The starting design was a 65-residue minibinder against a flavin reductase from Actinomycetes. Its third strand paired with a target strand, and its second helix lay across the neighbouring surface.

Target sequence: MNDTSTCSPRTASPVPPGSLRETMRRFATGVAVVATTDRGSTYAAVVNSFTSVSLEPPLVLVCLQVGSRTCEALQRRGAFSICVLADEHREHSQRLARSQPTSDDDAFEVVDGLPTIRGTLAGLLCEVESVQVKGDHVIVVGCVVRTHHAQREPLVFYDGQYRMLDGQAAPDSGAVTATK

Starting binder: SEEDENVIESITESSTPSPNGLGLRALEFRFKSGKKLMAEVHMQNSPVTDEQLQEIKDFFLMARR

Modelled complex:
């Protein structure tokens, strides 16, 4: 091996993990629950690593930590659900805490053999399309076979904290004036 | 019975070391039916704090309604 002449230096090194973590705290996300069943047990993971990938075919992805039992279960099952969480805390604030559950309040329901969460903003049923280990996470790509959605406010994750929208829409984009 | 299928009896916490140092924390829900749910918490690029875990626990308790 000879490095005598034309080896350009690397222009950049990967950032340390702390730098990436702090930078990504600036990126607001929703919150989702990935769920599946395997051998009679339900496995779920609360994540903010959910995103759409493609419309045709209809693909989404989620990233789960290496060693996640949910990731192992969904791979064995070949299918999973994704439920985008609504801000349920506004309906159950400190003023409305209940001490008695009702018989109509189920945590999960089963749709097409997959566990789903009631009262979510959106739900997707997926078949596993591909799985790739990338560093300390696994990218799971799902082909979406069923969807539903509701008019509810999202649960938001930002700066390491759960947040909610303030309920204001962006102003209309009228003509811009340079008055100031 | 079917009414026991979704009634939560207890919630306990567990954790597993993570290669990235953020920790993998989980809540195990035990239902009166004897079924279990393991809910892992994977907030990307963020340590899972006790406060965050409590908020998830509270969410799942509310969702059982």
């Amino acid at each position: 091996m000879n490095d005598t002449s034309t080896c350009s230096p690397r222009t950049a090194s990967p950032v340390p993990p702390g730098s990436l973590r702090e930078t990504m705290r600036r990126f607001a996300t929703g919150v989702a629950v990935v769920a599946t069943t395997d051998r009679g047990s339900t496995y779920a993971a609360v994540v903010n690593s959910f995103t759409s990938v493609s419309l045709e075919p209809p693909l989404v992805l989620v990233c789960l930590q290496v060693g996640s039992r949910t990731c192992e279960a969904l791979q064995r099952r070949g299918a999973f659900s994704i439920c985008v969480l609504a801000d349920e805390h506004r309906e159950h604030s400190q003023r409305l805490a209940r001490s008695q559950p009702t018989s109509d309040d189920d945590a999960f329901e089963v749709v097409d053999g997959l566990p789903t969460i009631r009262g979510t903003l959106a739900g997707l049923l997926c078949e596993v399309e591909s799985v790739q280990v990338k560093g300390d996470h696994v990218i799971v790509v799902g082909c979406v076979v069923r969807t539903h959605h509701a008019q509810r406010e999202p649960l938001v994750f930002y700066d390491g904290q759960y947040r909610m929208l303030d309920g204001q829409a962006a102003p209309d984009s009228g003509a811009v004036t340079a008055t100031k | 019975s079917e009414e026991d299928e979704n009634v939560i009896e207890s919630i306990t916490e567990s954790s597993t070391p993570s290669p990235n140092g953020l920790g993998l924390r989980a809540l195990e829900f035990r239902f009166k039916s004897g079924k279990k749910l393991m809910a892992e918490v994977h907030m990307q690029n963020s340590p899972v704090t006790d406060e965050q875990l409590q908020e998830i626990k509270d969410f799942f308790l509310m969702a059982r309604r």

Binder Met38, Glu40 and His42 formed backbone hydrogen bonds with target Thr42, Ala44 and Val46, while binder Phe59 and Phe60 met a hydrophobic patch around target Ile117. All structures and effects on binding described here were computed, not measured.

The first variant was Q44M+E55D. Binder Gln44 had hydrogen-bonded to target Asn48 and His137, and binder Glu55 had rested against target Tyr162. Predicted binding was essentially unchanged, so the start remained the current lead. Methionine kept the backbone bond to Asn48, and the lost bond to His137 seemed dispensable.

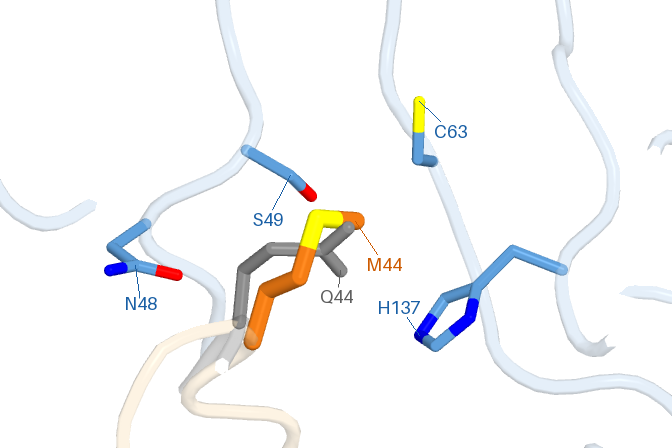
Q44M near target Asn48 and His137, with the old side chain gray, the new one orange and target residues blue. These views use one predicted model apiece and draw its polar contacts as dashes; only those that persist from model to model count as bonds in the text.

L37I+R64K changed a strand leucine touching target Thr42 and Phe108 and a helix arginine grazing target Asp105 to Ala107. The variant was level by the score and was set aside. Isoleucine reached only Thr42, while lysine stayed peripheral.

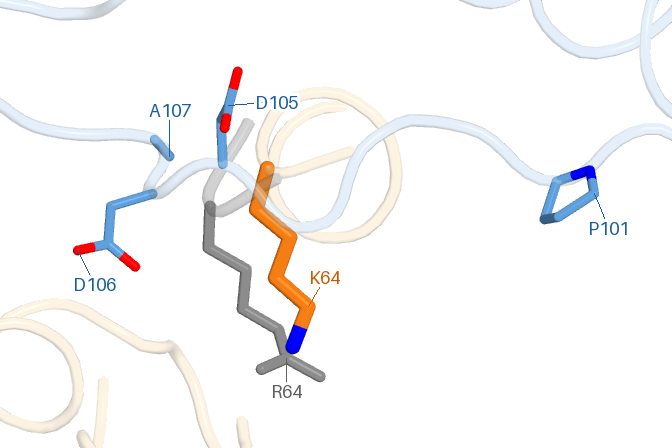
R64K beside target Asp105, Asp106 and Ala107.

M38V replaced a strand methionine that met target Thr42 and Ala44 through its backbone alone. It was predicted to improve binding greatly and became the current lead. Valine added contacts with target Tyr43 and Arg69, and binder Lys36 now paired with target Thr42. A β-branched residue favors strand geometry, so it may have steadied the pairing.

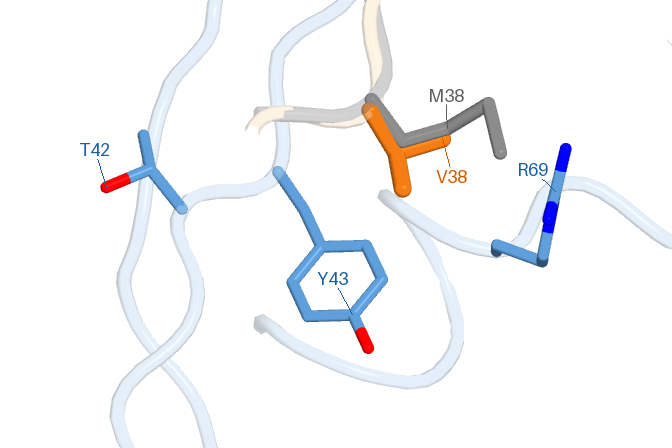
M38V with target Thr42, Tyr43 and Arg69.

N6D+I8V altered the binder's first helix and a nearby loop, at positions with no lasting target contact in the current lead. The prediction hardly moved, and neither change was kept. The new residues were just as uninvolved, which probably explains the tie.

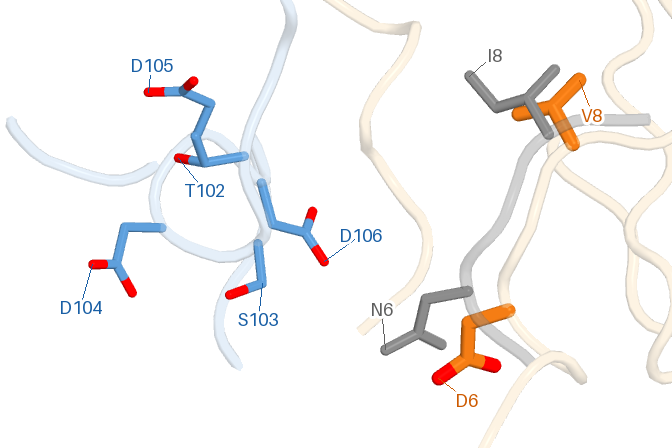
N6D and I8V with target Thr102 through Asp106.

A26P+F59P replaced a second-strand alanine skimming target Arg69 and a helix phenylalanine lying against target His89 and Ile117. This variant came out far behind in the prediction, and no reliable bound arrangement emerged. Proline lacks the amide hydrogen that strands and helices need, so either change could have disrupted the fold.

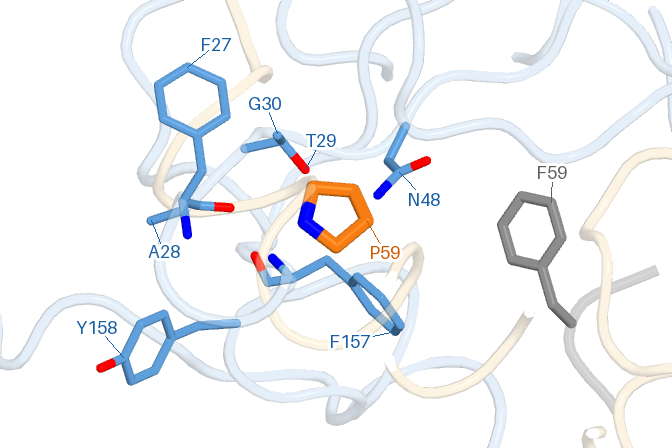
F59P overlaid on the current lead's pose, with target Phe27, Asn48 and Phe157.

In V38I+H42Q, the outgoing valine had touched target Tyr43 and Arg69, and the loop histidine had hydrogen-bonded to target Val46, Gln65 and Ser68. Expected binding was similar, and the current lead stood. Both replacements preserved those interactions, suggesting that the histidine ring was not essential.

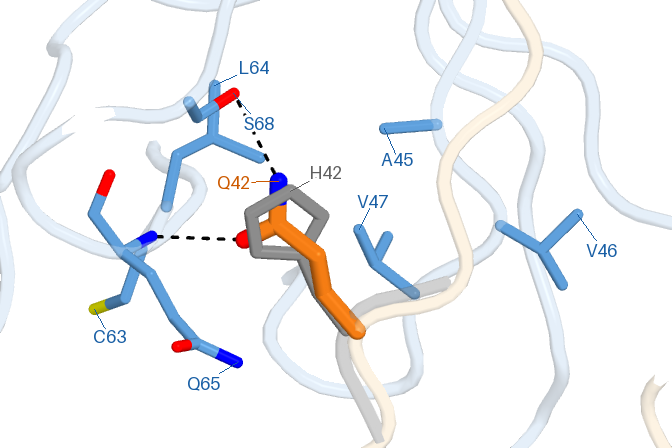
H42Q among target Val46, Leu64, Gln65 and Ser68.

L24I+A39V involved two binder strands, where leucine had contacted target Gln65 and Ser68 and alanine had brushed target Ala44. Superior by the score, the pair was carried forward. Isoleucine also reached target Gly67, whereas valine only skirted target Ala44 and Val46. Strand stabilization by β-branching is a plausible reason, though neither change was tested alone.

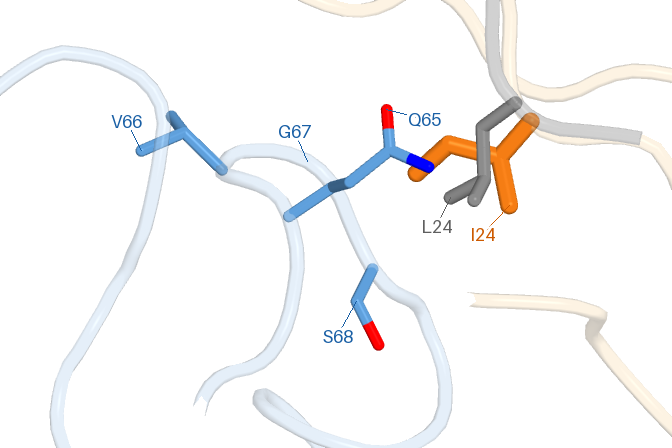
L24I against target Gln65, Gly67 and Ser68.

P19A removed a loop proline that leaned on target Val66. It made no appreciable difference to predicted binding and was not retained. Alanine lost the contact, which apparently contributed little.

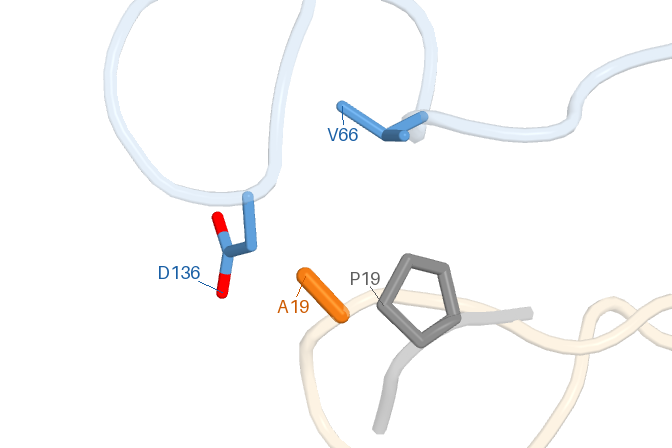
P19A near target Val66 and Asp136.

M43Q+Q44M changed the loop after the pairing strand. Binder Met43 had nestled among target Val31, Val46, Val47, Asn48, Phe157 and Tyr162, and binder Gln44 had met target Asn48, Ser49 and His137. The variant tied in the prediction and was left behind. The new glutamine touched only Phe157, while the new methionine kept its predecessor's partners. Backbone bonds gained elsewhere may have offset the lost packing.

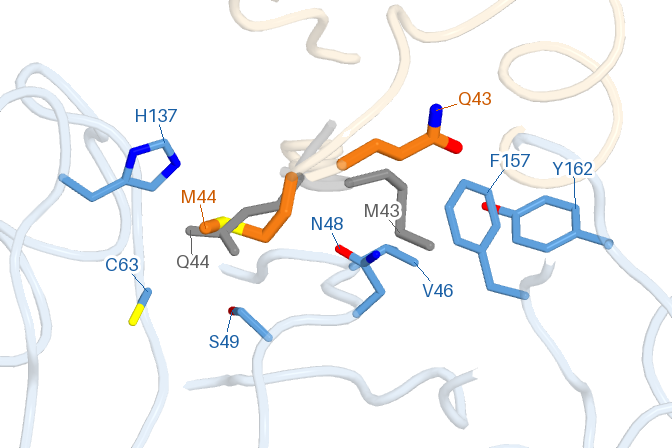
M43Q and Q44M with target Asn48, His137 and Phe157.

H42Y+F60Y replaced a histidine beside target Ala45, Leu64 and Gln65 and a helix phenylalanine against target Phe108 and Ile117. The pair was predicted to impair binding and was dropped. Binder Tyr42 added contacts with target Val47 and Ser68, while binder Tyr60 exchanged Ile117 for target Ala107. Bulk at the first site or a hydroxyl in the hydrophobic second could have been responsible.

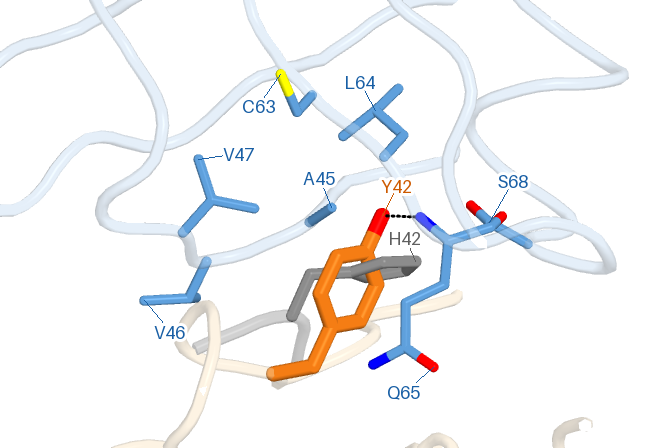
H42Y among target Ala45, Val47, Leu64 and Ser68.

K35H+D58L changed a strand lysine just reaching target Gly40 and a helix aspartate without a regular partner. Modelled binding held steady, as did the current lead. Histidine stayed marginal, and leucine's new contact with target Ala97 seemed to add little.

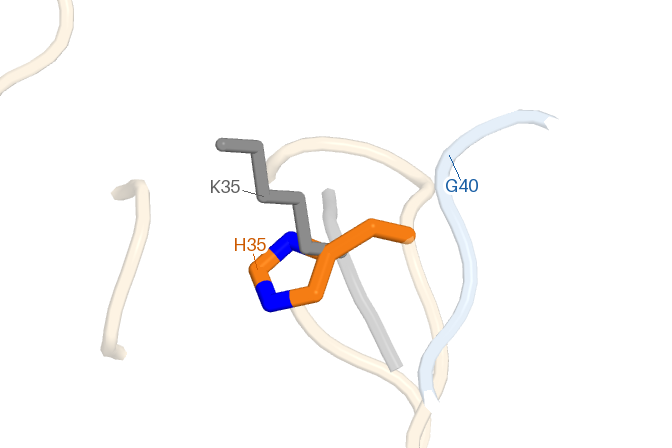
K35H near target Gly40.

In H42E+A63L, the histidine had adjoined target Ala45, Leu64 and Gln65, and the helix alanine had scarcely reached target Ala107. Expected to be a stronger binder, this variant became the current lead. Glutamate gained a hydrogen bond to target Ser68. Leucine spread across target Asp106, Ala107, Phe108 and Ile117 and made a backbone bond with Phe108. Better filling of this patch, the new polar bond, or both may have helped.

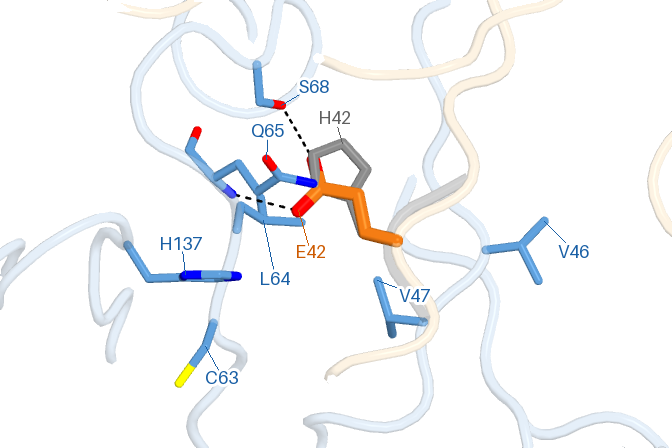
H42E with target Leu64, Gln65 and Ser68.

V38I+E42Y replaced the valine next to target Tyr43 and Arg69 and the glutamate bonded to target Gln65 and Ser68. It was inferior by the score and was discarded. Isoleucine kept valine's partners, and tyrosine added target Ala45 and Val47, so these contacts alone did not explain the decline. Since V38I had appeared in a neutral variant, the bulky tyrosine was the likelier cause.

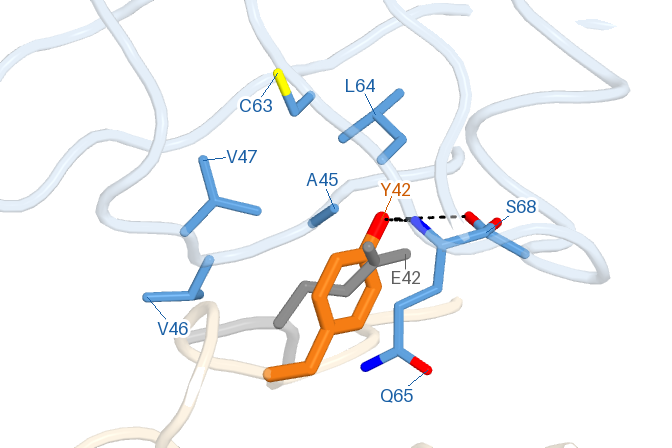
E42Y among target Ala45, Val47, Gln65 and Ser68.

E42Q+R64L changed that same hydrogen-bonding glutamate and an arginine at the helix end that lacked a stable contact. The variant came out ahead in the prediction and took over as the current lead. Glutamine kept glutamate's interactions, and leucine reached target Phe108. A neutral amide may be easier to bury, and leucine may have usefully extended the helix's hydrophobic face.

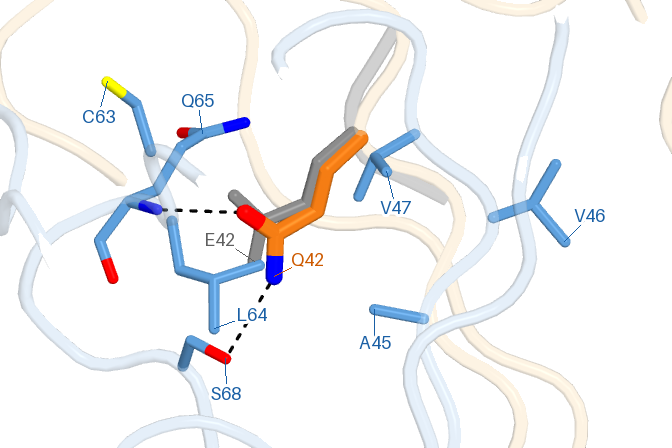
E42Q with target Val46, Gln65 and Ser68.

V38F+E40F altered the pairing strand, where valine had touched target Tyr43 and glutamate had hydrogen-bonded to target Ser68, Thr70 and the Arg69 backbone. It was predicted to bind worse and was not adopted. Strand pairing survived and both rings met Arg69, but glutamate's side-chain bonds vanished. That loss was a likely cost, possibly alongside the loss of β-branching.

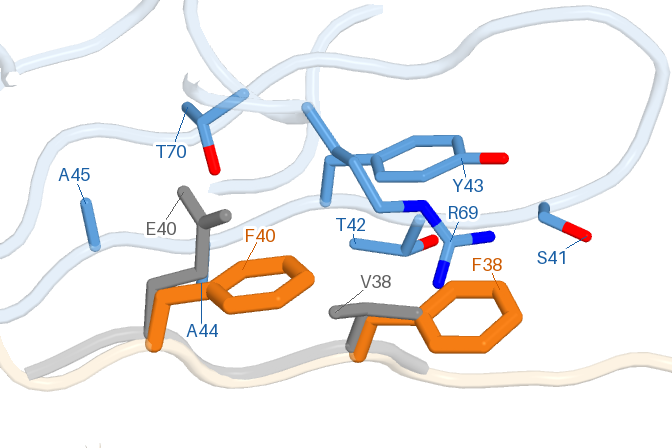
V38F and E40F against target Tyr43, Arg69 and Thr70.

F59L+M62Y changed a helix phenylalanine contacting target Leu85, His89 and Ile117 and a methionine contacting target His92, Leu96 and Asp106. Computed binding was comparable, leaving the current lead in place. Leucine no longer reached Ile117, but tyrosine hydrogen-bonded to the Asp106 backbone, perhaps in compensation.

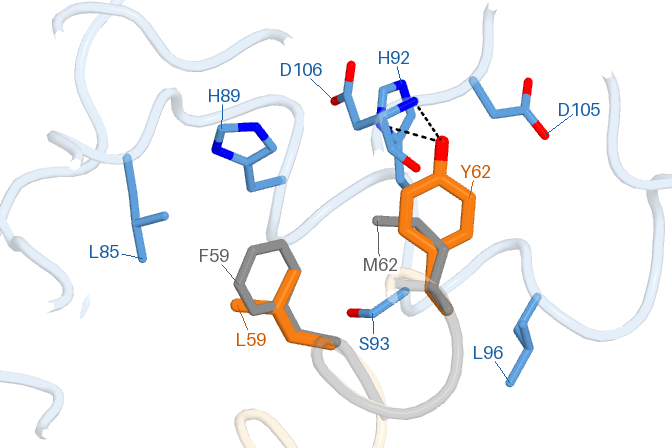
F59L and M62Y with target Leu85, His89, Leu96 and Asp106.

V38E+L63Y replaced the valine beside target Tyr43 and the leucine covering target Phe108 and Ile117. The result was expected to be a much weaker binder. Glutamate formed a salt bridge with target Arg69, but binder Glu28 lost its own bridge to that residue, and tyrosine missed Phe108. Lower strand preference, a poorer hydrophobic fit, or both could account for the drop.

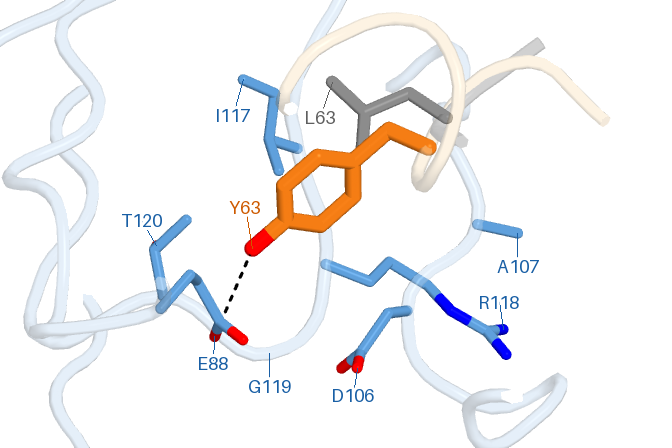
L63Y near target Asp106, Ala107 and Ile117.

The best design overall was the one produced by E42Q+R64L. Relative to the start it carried L24I+M38V+A39V+H42Q+A63L+R64L and was predicted to bind far better.

Final binder: SEEDENVIESITESSTPSPNGLGIRALEFRFKSGKKLVVEVQMQNSPVTDEQLQEIKDFFLMLLR

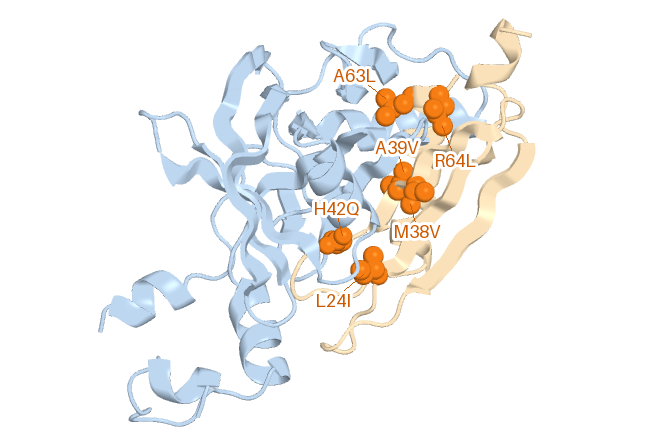
The final complex, with the target pale blue, the binder pale orange and side chains that differ from the start as orange spheres.

For this target, the predictions favor a binder strand paired with target Thr42 to Val46, with a β-branched residue at binder position 38. Valine there was the only gain isolated by a single change, though binder Ile24 and Val39 together fit the same pattern. Beside target Gln65 to Thr70, they favor hydrogen-bonding side chains: glutamate at binder position 40 and a moderately sized polar residue such as glutamine at 42. On the second helix they favor a hydrophobic face, with binder Phe60 retained and Leu63 and Leu64 against target Phe108.

The binder changes to avoid, each seen only in combination, are prolines in the second strand or second helix, tyrosine at 42, 60 or 63, phenylalanine at 38 or 40, and glutamate at 38. Extra contacts from a larger side chain did not in themselves mean better predicted binding.